Interviewer: The target is an HTH hxlR-type domain-containing protein from Pseudomonadota.

Its sequence is: MSSKIQTATAQPTKESDHKRSPCPVACTLDTLGDKWTLLIIRDLFFGKSTFGDFQKSPERIPTNILADRLKRLEQTGIIFKEQYMRRPPRYAYRLTDKGHDLGTVLKAMSEWATKHIAGTWNVDSSTSPPQIRSS

The starting minibinder is: SNAERRARLKVAREFLSMMLKLKTQHLKNLIKAIKKTKKGSKRWRKLADDIAMTIDEVKAIARALKETIEALAQ

A model of the two together, with the target as the first chain:
Amino acid sequence: MSSKIQTATAQPTKESDHKRSPCPVACTLDTLGDKWTLLIIRDLFFGKSTFGDFQKSPERIPTNILADRLKRLEQTGIIFKEQYMRRPPRYAYRLTDKGHDLGTVLKAMSEWATKHIAGTWNVDSSTSPPQIRSS
Amino acid sequence: SNAERRARLKVAREFLSMMLKLKTQHLKNLIKAIKKTKKGSKRWRKLADDIAMTIDEVKAIARALKETIEALAQ
Repeated sequence: MSSKIQTATAQPTKESDHKRSPCPVACTLDTLGDKWTLLIIRDLFFGKSTFGDFQKSPERIPTNILADRLKRLEQTGIIFKEQYMRRPPRYAYRLTDKGHDLGTVLKAMSEWATKHIAGTWNVDSSTSPPQIRSS
Repeated sequence: SNAERRARLKVAREFLSMMLKLKTQHLKNLIKAIKKTKKGSKRWRKLADDIAMTIDEVKAIARALKETIEALAQ
């Protein structure tokens, strides 16, 4: 005797069954919500495509994190990879259409940050690196 | 479709254009900083590396922007 599995579309169970919110902002953060993932997407928009390219970025993404995030981005359909060298196998990464749609997000983040956050690539205010002279 | 593709290209153009402007400003700031730093010091060498990296990134962004503009012209 096996228990009958209910295949009817039960309405969503009580909220306690959700690990997270169905809010689109929260869902986006489940995919993109760390210090590194959107920087990889930024670099892809810049025309970078290889693991080594991403390692050279000024934020210095740790190697293990970079490998993990590229795998997750591929699994979620935001990027895909293609082999361009066989002798050691080497891959280039590219944005899918889903990934290209993140351009709007990057643009909005940049507009907000340059307006509201001191220390972005604007001169003078609090953006001067330590030790750098005025002028 | 084709309309979606063009919309994506227009957003990419705007984003890349903004990034090119910001990266160019950053390069100018690095150049000002290295002029005030003792040549050969550890700080000077870091700034020199940062400048080289920033130049490479400006070139990459400019190329990506050019390609995006060309794609929109077709």

Designer: All the structures and effects discussed here are computed predictions, with no experimental measurement behind them.

Interviewer: The first round makes Phe15→Trp in the binder's first helix. What happens?

Designer: It is predicted to improve binding and becomes the reference. Phenylalanine lies against the target's Phe45, Phe46, Leu106 and Lys107. Tryptophan keeps those neighbours, reaches target Arg42, and hydrogen-bonds to Ser110 and the backbone of Leu106. The larger ring probably fills the site more fully while offering a polar NH. Elsewhere, binder Glu57 loses its close packing with target Lys48.

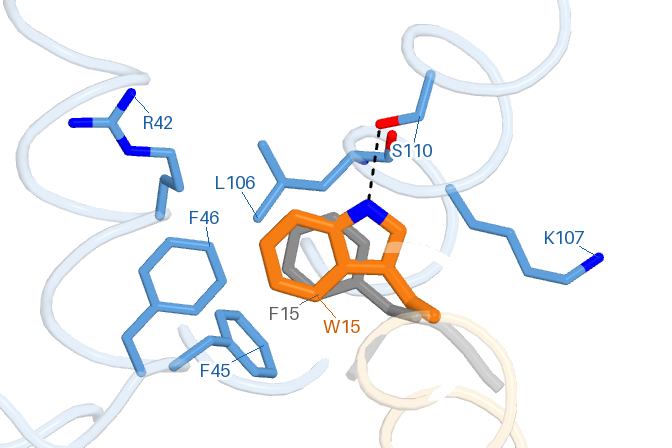
Phe15→Trp, with the old side chain in gray, the new one in orange, and target Arg42, Phe45, Phe46, Leu106, Lys107 and Ser110 in blue. Only one of the repeated predictions is pictured each time, with dashes for its possible hydrogen bonds; some don't hold up in repeat predictions, and the text doesn't count them.

Interviewer: What about adding Lys23→Tyr, further along that helix?

Designer: This is expected to enhance affinity, so the reference now carries both substitutions. Lysine touches the target's Trp121, whereas tyrosine rests against target Phe46. An aromatic ring may cover that hydrophobic side chain more usefully than a flexible, charged lysine covers the tryptophan.

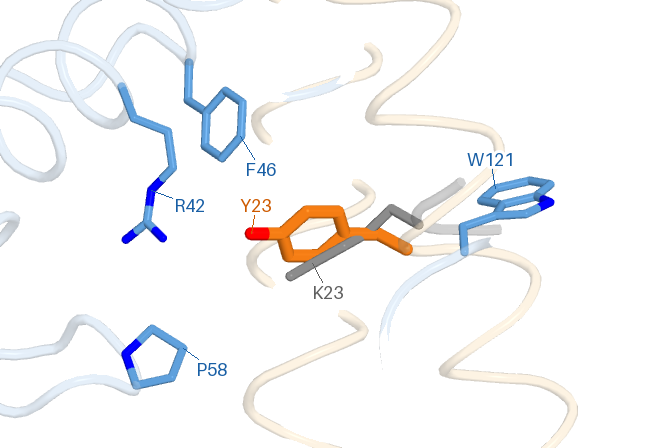
Lys23→Tyr, shown with target Arg42, Phe46, Pro58 and Trp121.

Interviewer: And Tyr23→Pro at the same position?

Designer: That gives a far poorer predicted binder, and tyrosine stays. Proline trades the contact with target Phe46 for one with Trp121. It also lacks the backbone NH needed for helical hydrogen bonding, so it probably strains the helix as well. Binder Glu57 is no longer close to the like-charged target Asp43, but any relief there is evidently too small to compensate.

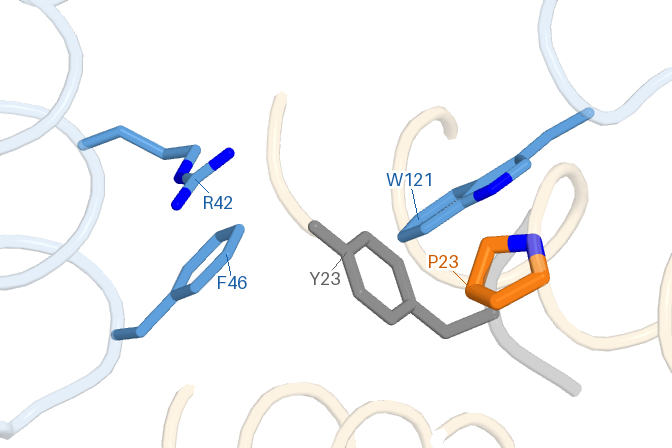
Tyr23→Pro, with target Arg42, Phe46 and Trp121.

Interviewer: Glu14→Lys reverses a charge on the binder's first helix. How does it fare?

Designer: Predicted binding is about the same, and the reference keeps glutamate. The salt bridge to target Lys107 disappears, although the new lysine still lies alongside that residue. The bridge may be worth little, as often happens when water competes for the charged groups.

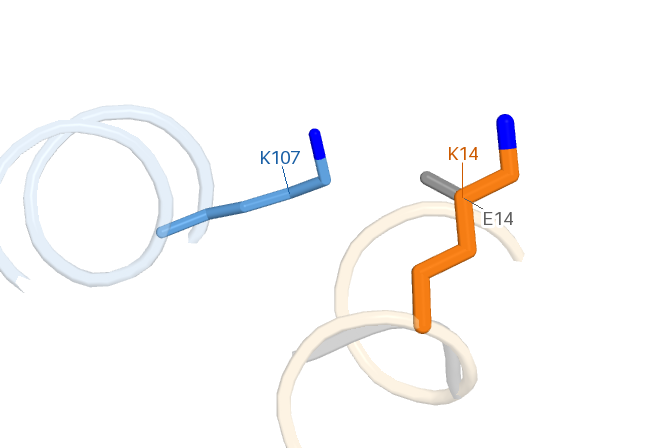
Glu14→Lys beside target Lys107, with the old binder laid onto the new pose.

Interviewer: What does Ile61→Asn do in the binder's second helix?

Designer: It is expected to reduce affinity and is dropped. Either side chain touches target Phe46, so the difference probably lies in the chemistry of the contact. Isoleucine offers the ring a hydrocarbon surface, while asparagine brings an amide that is costly to shield from water without a hydrogen-bond partner.

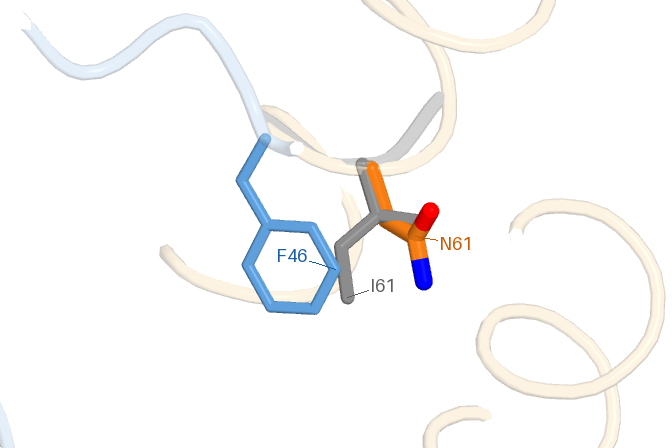
Ile61→Asn next to target Phe46.

Interviewer: How about Glu57→Asp, a turn earlier in that helix?

Designer: Expected affinity hardly moves, so Glu57 remains. The shorter aspartate preserves the salt bridge to target Lys48 and avoids glutamate's close approach to target Asp43. Separating those negative charges brings no clear gain, which suggests that their repulsion is mild.

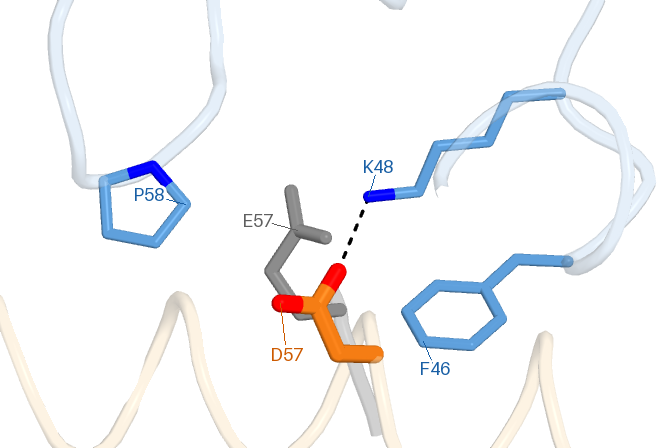
Glu57→Asp, with target Phe46, Lys48 and Pro58.

Interviewer: What comes of Ala62→Ser, also in the second helix?

Designer: It is an equivalent predicted binder, and the reference stands. Neither alanine nor serine makes lasting contact with the target, so the added hydroxyl has no apparent partner across the interface.

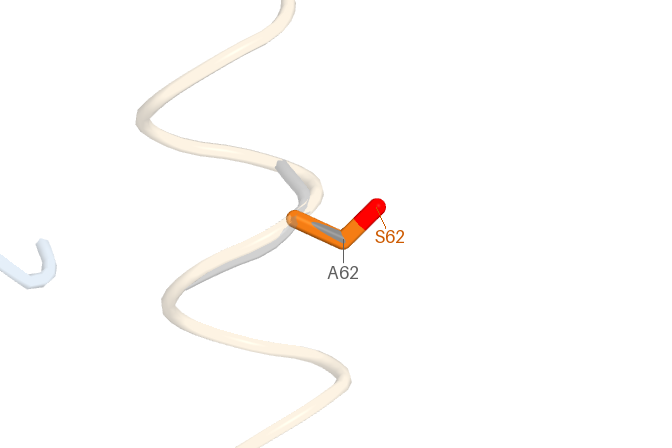
Ala62→Ser, with the old binder laid onto the new pose and no target residue near enough to draw.

Interviewer: Lys21→Ala trims a long side chain from the first helix. What is the result?

Designer: Predicted binding is essentially unchanged, and lysine is retained. Binder position 21 does not consistently engage the target with either residue, so its length and charge appear to matter little there.

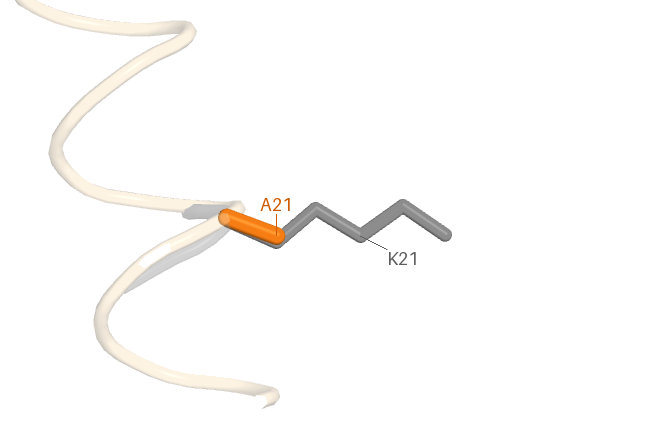
Lys21→Ala, with the old binder overlaid on the new pose and no target residue within drawing range.

Interviewer: And Arg8→Ile, near the start of that helix?

Designer: This substitution is predicted to impair binding, so arginine stays. It lies against the target's Asp97 and His100 and forms salt bridges with Asp97 and Asp101. Isoleucine keeps only the His100 contact. This acidic patch seems to call for a long, positively charged side chain, and a short hydrocarbon supplies neither the reach nor the charge.

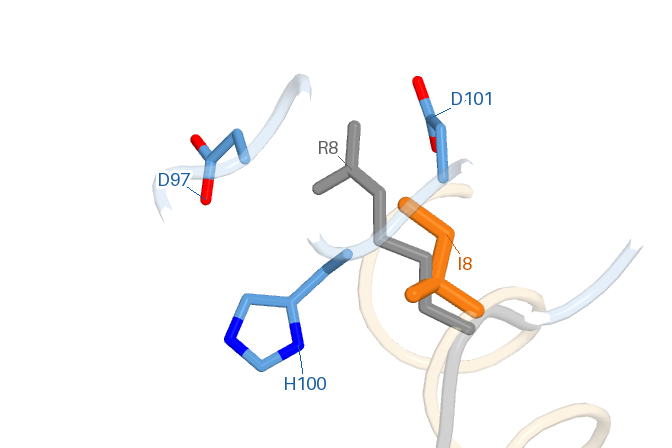
Arg8→Ile, with target Asp97, His100 and Asp101.

Interviewer: This round returns to binder position 14 with Glu14→Gln. What happens?

Designer: No real change in affinity is expected, and the substitution is not carried forward. Glutamine stays against target Lys107 without the salt bridge. Negative, positive and neutral side chains all perform similarly here, so charge seems unimportant at this position.

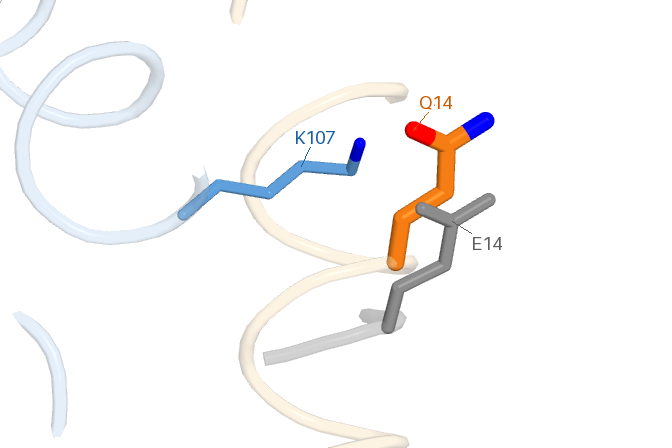
Glu14→Gln beside target Lys107.

Interviewer: What about Trp15→Gln in the first helix?

Designer: It is expected to reduce affinity sharply, and the reference keeps tryptophan. Glutamine still touches the target's Leu106 and Lys107, and it hydrogen-bonds to Ser110 and the Lys107 backbone. However, the contacts with target Arg42, Phe45 and Phe46 vanish. The binder also settles differently, with its Met18 now meeting target Lys107. The likely lesson is that hydrogen bonding cannot replace a broad aromatic surface at this site.

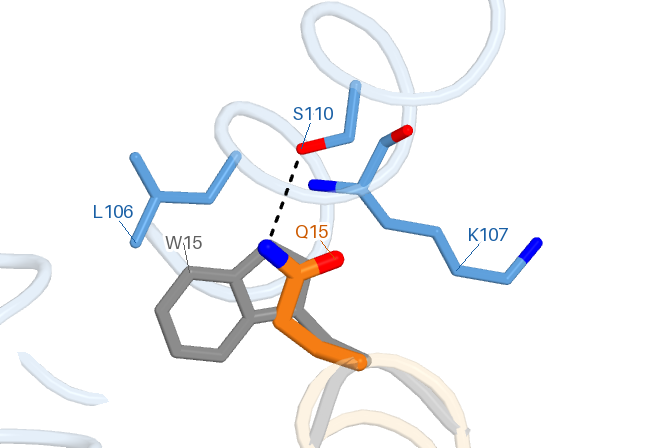
Trp15→Gln with target Leu106, Lys107 and Ser110, the old binder laid onto the new pose.

Interviewer: How does Met53→Leu, in the second helix, compare?

Designer: It comes out level with the reference in predicted binding and is not adopted. Methionine rests on Pro58 in a target loop, while leucine only grazes target Lys56. Giving up the proline contact costs little, suggesting that it is peripheral.

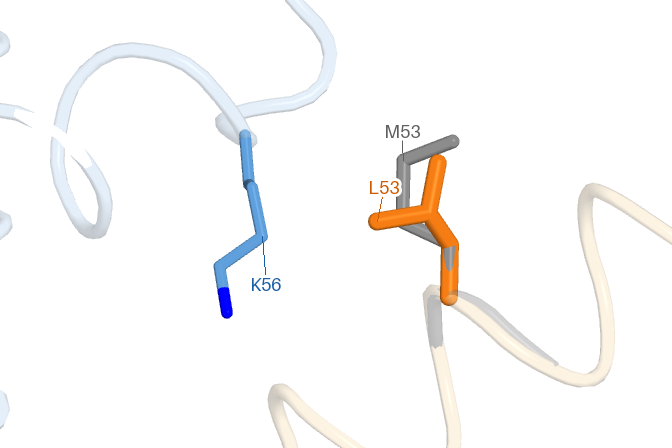
Met53→Leu near target Lys56, with the old binder superimposed on the new pose.

Interviewer: Ala64→Phe puts an aromatic ring on the second helix. What follows?

Designer: The result is a much poorer predicted binder, so alanine stays. Alanine sits against target Phe46, and phenylalanine extends that contact to Phe45 and Gly47. The added contacts do not themselves explain the loss. One possibility is that the helix passes too close to the target here to accommodate a ring comfortably.

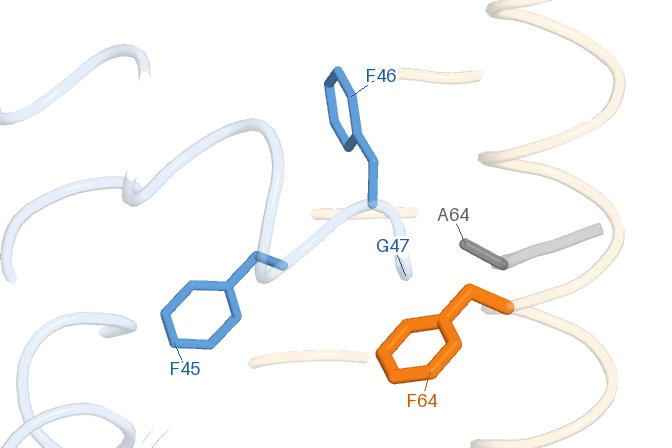
Ala64→Phe, with target Phe45, Phe46 and Gly47.

Interviewer: And Ala64→Trp?

Designer: That is predicted to impair binding severely, and it too is set aside. Tryptophan touches target Gly47 as well as alanine's partner, Phe46. A similar result from another large ring supports the idea of crowding. The residue that suits binder position 15 is apparently too bulky for position 64.

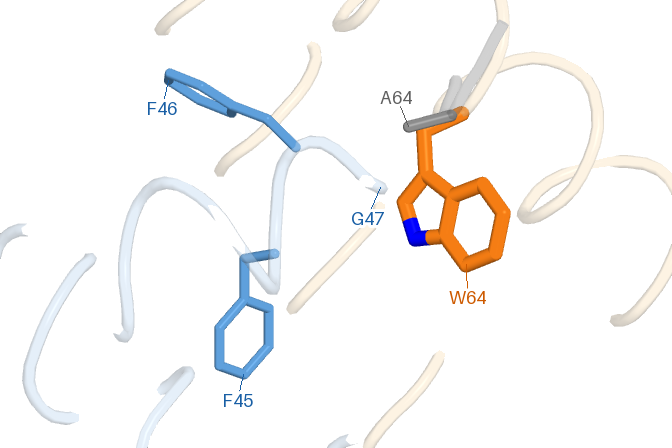
Ala64→Trp, with target Phe45, Phe46 and Gly47.

Interviewer: What does Lys36→Asn do, late in the binder's first helix?

Designer: It leaves expected affinity about where it is, and the reference is unchanged. Neither residue has a persistent partner on the target, so removing the charge breaks no evident interaction between the proteins.

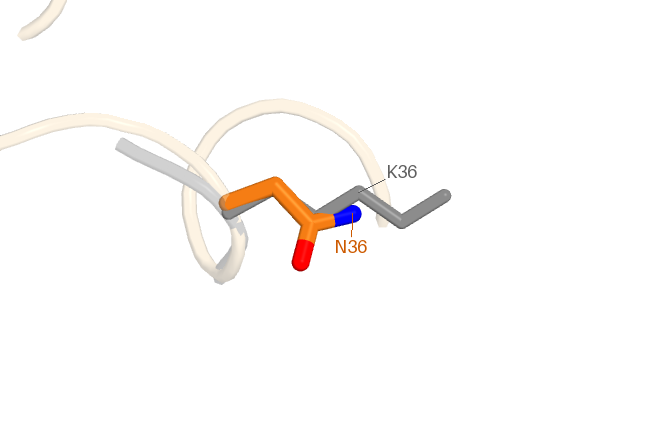
Lys36→Asn, with the old binder laid onto the new pose and no target residue close enough to show.

Interviewer: How about the charge reversal Lys28→Glu in the same helix?

Designer: It makes neither a better nor a poorer predicted binder, so lysine remains. Binder position 28 stays out of regular contact with the target before and after, which probably explains why either charge is tolerated.

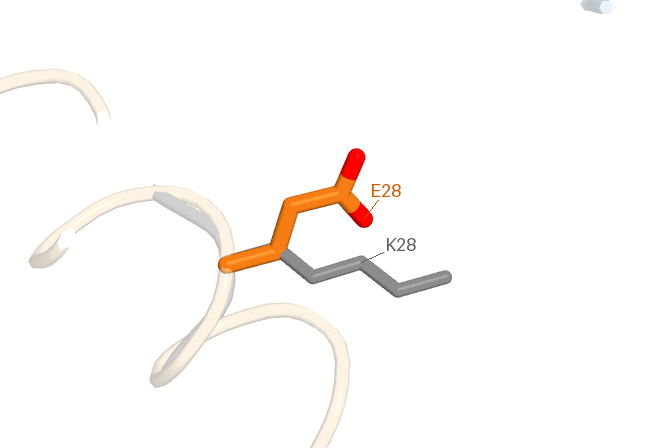
Lys28→Glu, with the old binder overlaid on the new pose and no target residue near enough to draw.

Interviewer: What happens with Ala64→Ser in the second helix?

Designer: Predicted binding holds steady, and the reference keeps alanine. Serine maintains the contact with target Phe46 and adds a hydrogen bond to the backbone of target Phe45. That bond may only repay the cost of taking the hydroxyl out of water. Set beside phenylalanine and tryptophan, serine suggests that small size is what matters here.

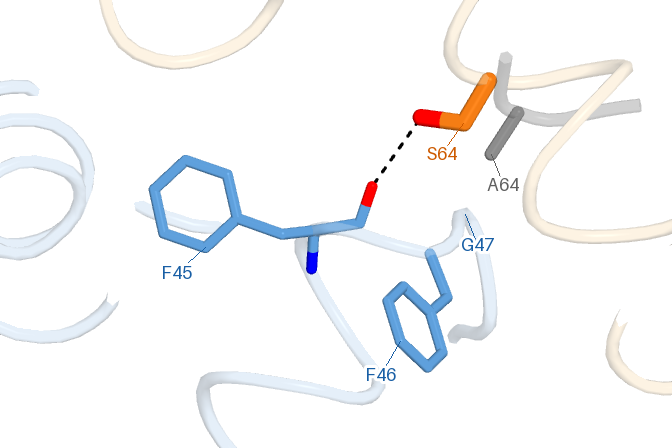
Ala64→Ser, with target Phe45, Phe46 and Gly47.

Interviewer: Which design is best overall?

Designer: The one carrying Phe15→Trp and Lys23→Tyr. It is a far better predicted binder than the starting design, and its interface is modelled with confidence.

Its sequence is: SNAERRARLKVAREWLSMMLKLYTQHLKNLIKAIKKTKKGSKRWRKLADDIAMTIDEVKAIARALKETIEALAQ

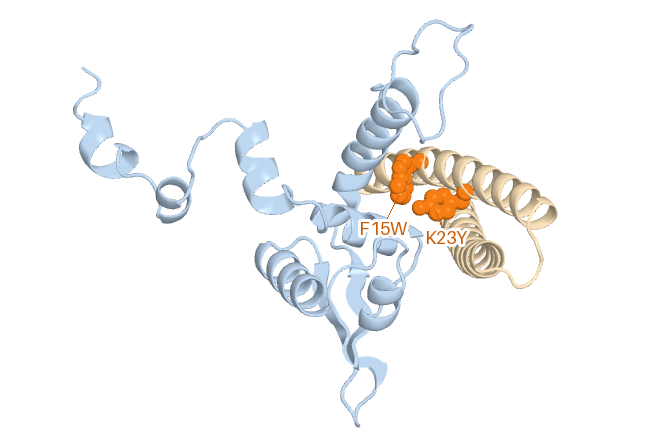
The whole final complex, with the target in pale blue, the binder in pale orange, and the substituted binder side chains Trp15 and Tyr23 as orange spheres.

Interviewer: So what does this target want from a binder?

Designer: The predictions favor hydrophobic cover around the target's Phe45 and Phe46, supplied by both binder helices. At binder position 15 they prefer tryptophan, which combines aromatic contact with hydrogen bonds to target Ser110 and the Leu106 backbone. Around target Phe46, they favor an aromatic tyrosine at binder position 23, a nonpolar isoleucine at 61, and a small alanine or serine at 64. Binder Leu16 and Met19 also touch that ring, though no substitution probes their contribution.

Charge appears to matter most at binder position 8, where arginine pairs with target Asp97 and Asp101. Binder position 14 tolerates either charge or none, and position 57 accepts either acidic residue opposite target Lys48. Leucine at binder position 53 makes little difference, as do the substitutions outside the interface at 21, 28, 36 and 62.

The changes the predictions disfavor in the binder are proline at 23, large rings at 64, polar amides at 15 or 61, and a hydrophobic replacement such as isoleucine for Arg8.